Biochemist: The target is a DUF3168 domain-containing protein: MTPAMYMRLKDLFMAEGLTAGFKVQWRIWRDTGKDADQFIVFRPSGGNNIEYDRGGDWYVMVDVVSSKSNPDAADSAVNAIVEYISEQSGADDCVGALSLVGNVPAPISTEEGRLVTRLLVSCTYGE

The starting nanobody, numbered sequentially, is: QWQLVESGGGLVQAGGSLRLSCTASGFLVSLNFVGWYRQTAGNEREWVALITPRGITLYADSVKGRFTISRDNAKNTVYLQMNSLKPEDTAVYYCTALVKIGPRERERYWGQGTPVTVSS

A model of the two together, with the target as the first chain:
């Protein structure tokens, strides 16, 4: 079984070091409650209508969730990920070509007092 | 033809320091993702540190606070300053770059490696 695209993107970002210093989660953000913890959460964005004769686009939401104690580290991770996506295309057999959908949004606050930046990543993969 | 040449490895006692260098030929370190991986015998290469074209630095949890990646654009060289070395840091250290080979294409290149041994 080939892993879902959001899991493939997770594995790529981890192998490239883009998730350094973050707890990596998938599907649902689960706050540990620790002030110093920060998270990157990989989630499918729908679009699972897949069995076209041609390849397709898969959308992955990448939520970068800051710590309470050092939210600036989340900004650096966001910037490194965006830079990687903008400078990398067609290089990976598992995720295909990557692009950022739209602009990097401003972070939003959670009730817990963390900042979340949501990146929407398009993975264009042909079979 | 593009090359990465590492230097600065050697034998050091635990608690000591080493500075690794990686000099690039054929491309600019300032325009590419350049980083360090390390490998112990029988294991896959492990990511250590990365510097992006914009100068963002990232570190593996195992080295954060002890290792510093930097670059000197005039010398086209990336450095890894390794402080407070532990026996667990013993490995062959590889410089690597994702080099732009076309408008939307990059390719990963590796150096030959420089061995580091940290004795207890």

Structural biologist: Every structure and every verdict on binding here comes from prediction, not measurement.

Biochemist: What happens with Val34 to Ile in CDR1 and Arg106 to Ser in CDR3?

Structural biologist: This mutant scores above the start and becomes the reference, so both edits carry forward. Neither Val34 nor Ile34 contacts the target steadily. Ser106 keeps the hydrogen bond to the backbone of target Glu87 but gives up arginine's packing and salt bridge there, and binder Leu58 loosens from target Leu18. Those losses don't explain the gain, and neither edit can be credited alone.

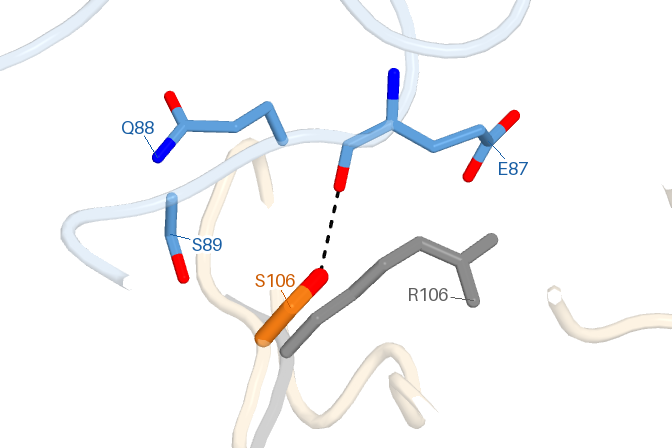
Arg106 to Ser near target Glu87, Gln88 and Ser89, with the old side chain gray, the new one orange and target residues blue. Dashes in these pictures mark polar contacts in a single prediction; the discussion ignores those that don't recur across predictions.

Biochemist: What about Arg54 to Lys in CDR2 with Arg108 to Asn in CDR3?

Structural biologist: The pair is predicted to be very harmful. In the reference, Arg54 lies against target Glu83 and hydrogen-bonds to it through its own backbone, while Arg108 forms a salt bridge with target Glu16. The mutant cannot be placed reliably. Neutral asparagine cannot keep that bridge, which may contribute.

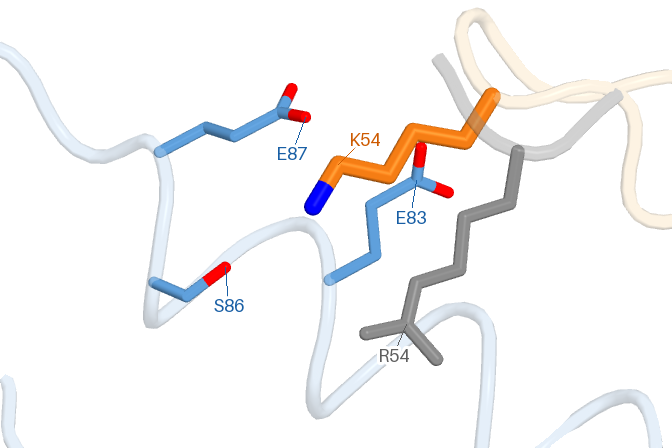
Arg54 to Lys beside target Glu83, Ser86 and Glu87.

Biochemist: And Phe33 to Met with Ser106 to Thr?

Structural biologist: That scores far below the reference, with no dependable pose. Phe33, in CDR1, rests against target Glu83, Tyr84 and Glu87, and flexible methionine may replace its flat ring poorly. Threonine keeps a hydroxyl, but its extra methyl could disturb the bond to target Glu87.

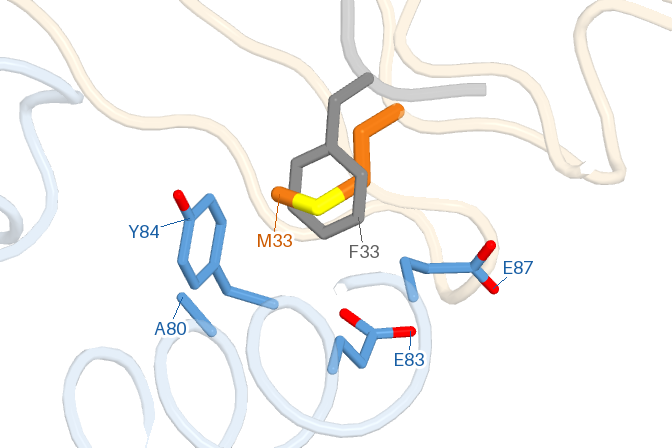
Phe33 to Met among target Ala80, Glu83, Tyr84 and Glu87.

Biochemist: How do Ser106 to Gly and Arg108 to Tyr fare?

Structural biologist: They score far below the reference and leave the binding geometry uncertain. Glycine removes the hydroxyl near target Glu87, and tyrosine removes the charge paired with target Glu16. Either could unsettle CDR3.

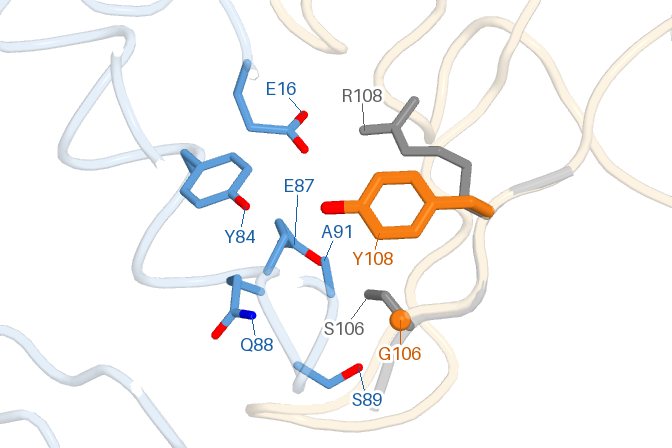
Arg108 to Tyr and Ser106 to Gly laid onto the earlier pose, near target Glu16, Tyr84 and Glu87.

Biochemist: Suppose we take Phe33 to Leu and Leu58 to Phe?

Structural biologist: Together they are predicted to be very harmful, and no clear arrangement emerges. Leucine lacks the aromatic face that Phe33 offers target Tyr84. Binder Leu58, in CDR2, only grazes target Gly17, Leu18, Ala20 and Ala80, but a ring might still fit poorly there.

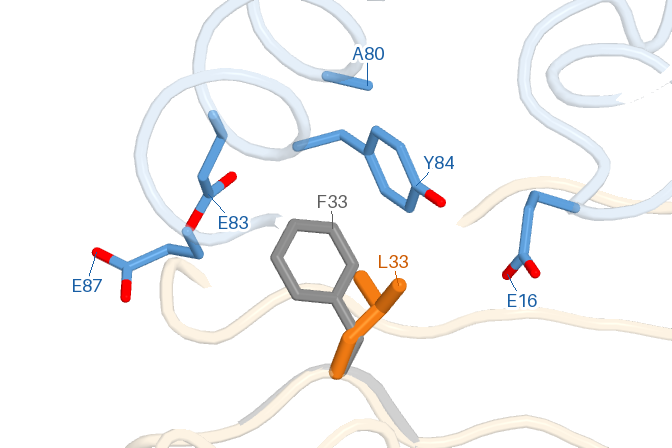
Phe33 to Leu laid onto the earlier pose, with target Glu83, Tyr84 and Glu87.

Biochemist: What do Thr52 to Arg and Arg54 to Tyr do?

Structural biologist: The mutant scores far below the reference. Both original CDR2 residues touch and hydrogen-bond to target Glu83. Arginine at 52 would match that residue's negative charge, yet may be too long for threonine's place. Without a trustworthy pose, that remains a guess.

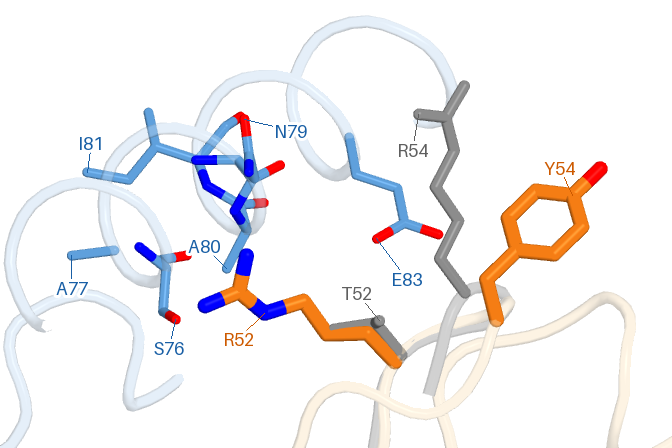
Thr52 to Arg and Arg54 to Tyr laid onto the earlier pose, near target Asn79, Ala80 and Glu83.

Biochemist: And Leu58 to Val with Glu105 to Tyr?

Structural biologist: This combination is predicted to be severely harmful, and its placement is unresolved. Leu58 makes only glancing contacts around target Leu18, and Glu105, in CDR3, just brushes target Ser89. Such light contacts don't account for so large a drop.

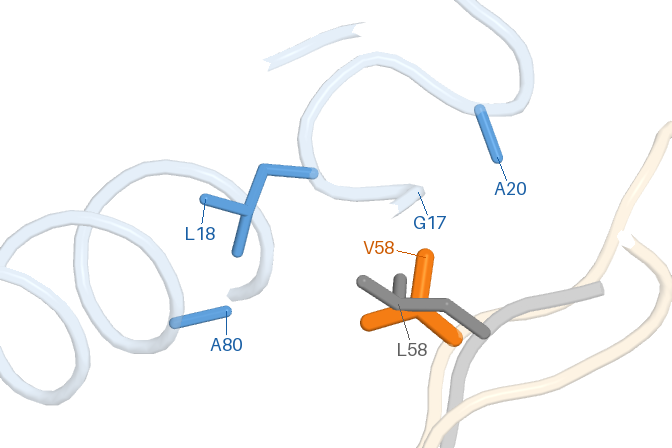
Leu58 to Val near target Gly17, Leu18, Ala20 and Ala80.

Biochemist: What comes of Arg54 to Ser with Arg108 to Tyr?

Structural biologist: It scores far below the reference, without a convincing bound structure. Both edits remove positive charge facing acidic target residues, Glu83 and Glu16 respectively, and serine offers less packing surface. Poorer charge matching is a plausible cause.

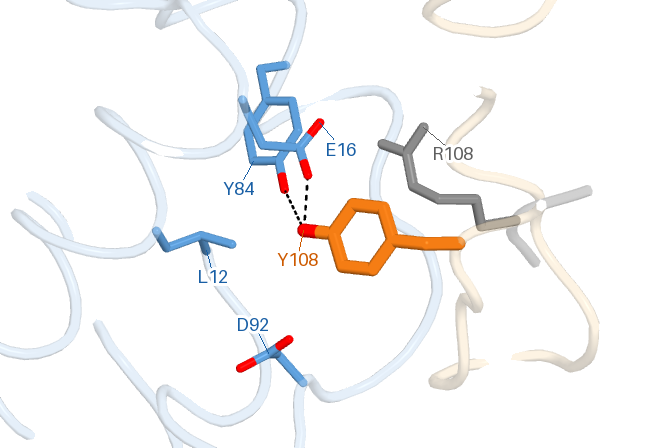
Arg108 to Tyr with target Leu12, Glu16, Tyr84 and Asp92.

Biochemist: What if Arg108 to Tyr comes with Leu50 to His instead?

Structural biologist: That too is predicted to be very harmful, with no settled pose. The salt bridge to target Glu16 is again impossible. Binder Leu50, in CDR2, lightly touches target Glu16 and Leu18, where a polar ring may sit badly. The two effects can't be separated.

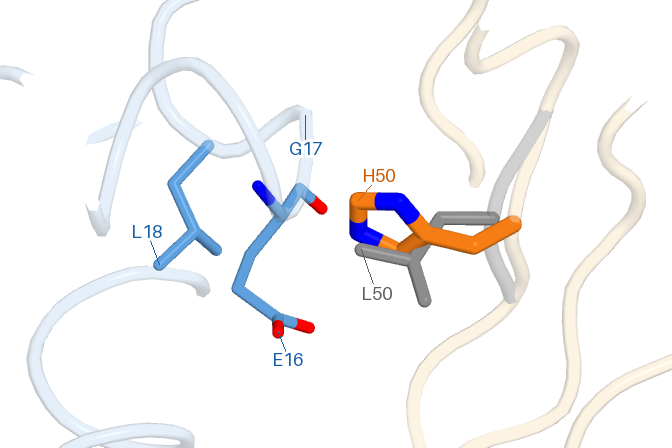
Leu50 to His laid onto the earlier pose, beside target Glu16, Gly17 and Leu18.

Biochemist: How about Ser106 to Asn alone?

Structural biologist: It scores below the reference. Serine's hydrogen bond to the backbone of target Glu87 disappears, and asparagine merely skims target Glu87 through Gly90. It can donate hydrogen bonds too, but its longer side chain probably lacks suitable geometry here.

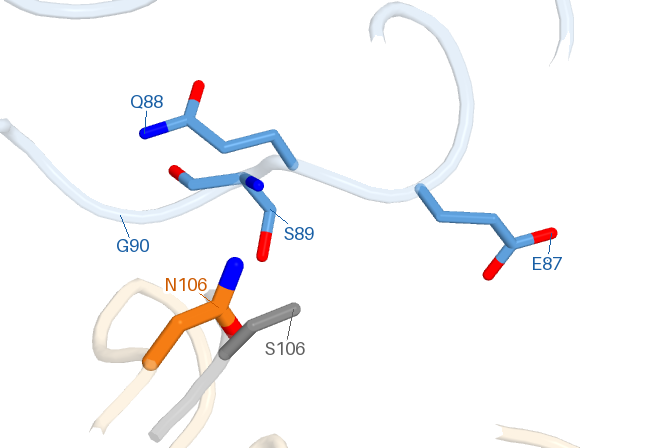
Ser106 to Asn alongside target Glu87, Gln88, Ser89 and Gly90.

Biochemist: And Arg54 to Tyr alone?

Structural biologist: The edit is predicted to be harmful. The nanobody adopts a different pose, with Tyr54 against target Ala106 and Pro107 instead of Glu83. This suggests that arginine helps hold CDR2 at the acidic helix.

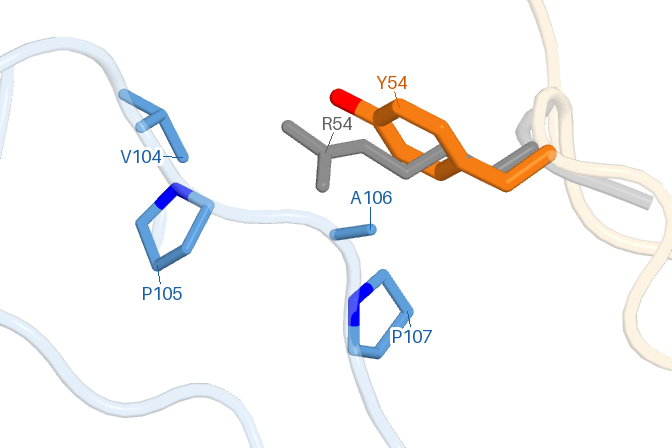
Arg54 to Tyr with the old binder laid onto the new pose, near target Val104, Pro105, Ala106 and Pro107.

Biochemist: Where does Leu58 to Ile with Ser106 to Asn land?

Structural biologist: It scores far below the reference and cannot be positioned with confidence. Asn106 alone already loses the bond to target Glu87. The steeper fall here hints that isoleucine, which branches closer to the backbone than leucine, adds a cost at 58.

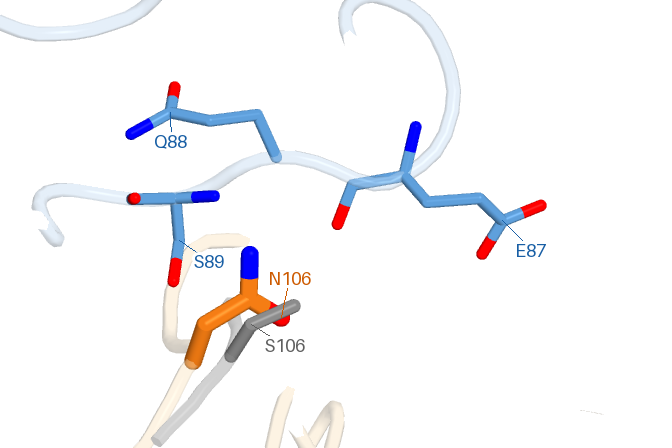
Ser106 to Asn laid onto the earlier pose, by target Glu87, Gln88 and Ser89.

Biochemist: What does Leu31 to Lys do in CDR1?

Structural biologist: It is predicted to be harmless, scoring about level with the reference, and isn't carried forward. Leu31 has no stable target contact, and lysine only just reaches target Gln88. Binder Phe33 gains packing against target Gln88, and binder Arg104 against target Ala97, without a clear benefit. Position 31 seems peripheral enough to accept a charge.

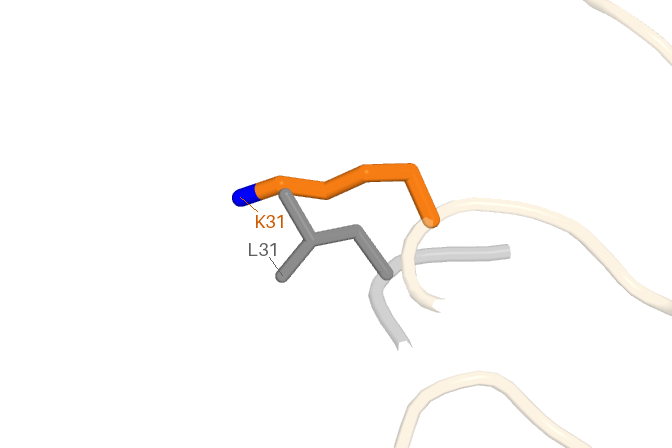
Leu31 to Lys, with no target residue close enough to be drawn.

Biochemist: What about Ile56 to Thr and Leu58 to Asn?

Structural biologist: These edits are predicted to be very harmful, leaving no reliable complex. Ile56, in CDR2, sits against target Asn79 and Ala80, with binder Leu58 near target Leu18. Making both polar probably weakens their fit to a largely nonpolar patch.

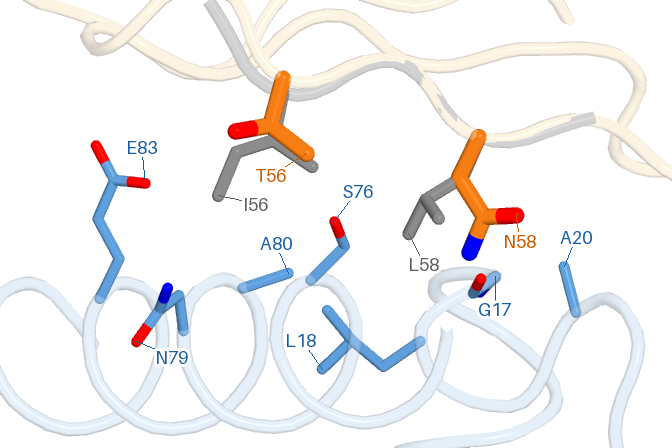
Ile56 to Thr and Leu58 to Asn laid onto the earlier pose, near target Leu18, Asn79 and Ala80.

Biochemist: And Leu50 to Pro?

Structural biologist: This mutant scores far above the reference and replaces it. Where leucine only brushes target Glu16 and Leu18, proline nestles against target Gly17. The binder's framework Trp47 gains a hydrogen bond to the backbone of target Ala15, plus packing against Ala15 and Glu16, while leaving target Ala20. Binder Tyr37 loses its bond to that same backbone, and binder Leu98 its packing against target Tyr84. Since glycine has no side chain, a compact proline may let this stretch of target settle closer.

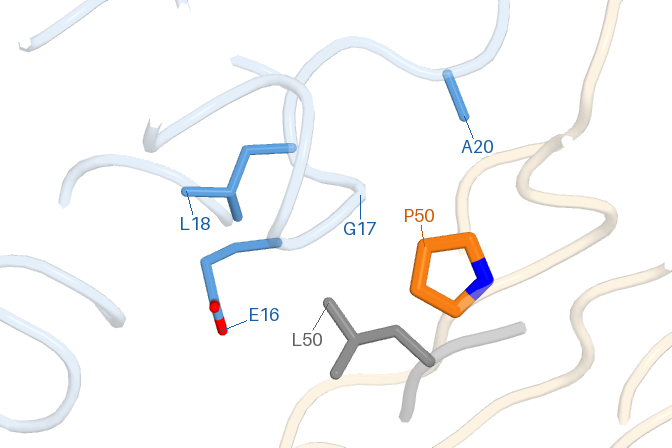
Leu50 to Pro beside target Glu16, Gly17, Leu18 and Ala20.

Biochemist: Which design is best overall?

Structural biologist: The one combining Val34 to Ile, Leu50 to Pro and Arg106 to Ser, which scores far above the start: QWQLVESGGGLVQAGGSLRLSCTASGFLVSLNFIGWYRQTAGNEREWVAPITPRGITLYADSVKGRFTISRDNAKNTVYLQMNSLKPEDTAVYYCTALVKIGPRESERYWGQGTPVTVSS

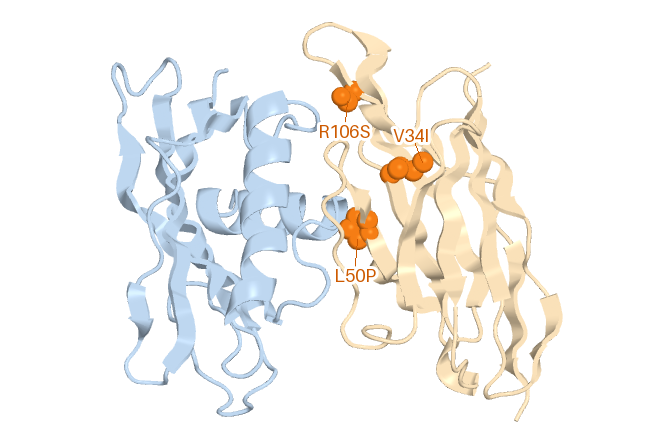
The final complex, with the target pale blue, the binder pale orange and side chains that differ from the start as orange spheres.

Biochemist: So what does this target want from a binder?

Structural biologist: The predictions favor close packing against target Ala15 to Gly17, supplied by the binder's compact Pro50 and aromatic Trp47, with a positive Arg108 opposite target Glu16. Along the target helix bearing Glu83 and Tyr84, they favor a binder with aromatic Phe33, small hydrogen-bonding Thr52, long cationic Arg54, and nonpolar Ile56 and Leu58. In the final model, binder Tyr59, Asp61 and Lys64 also meet target Gly21, and binder Arg104 hydrogen-bonds to target Gln88, though no edit probes these.

Single edits argue against tyrosine at binder position 54 and asparagine at 106. The predictions also disfavor removing the binder's charge at 108 or ring at 33, or making 56 and 58 polar, but those lessons come from paired edits and are less certain.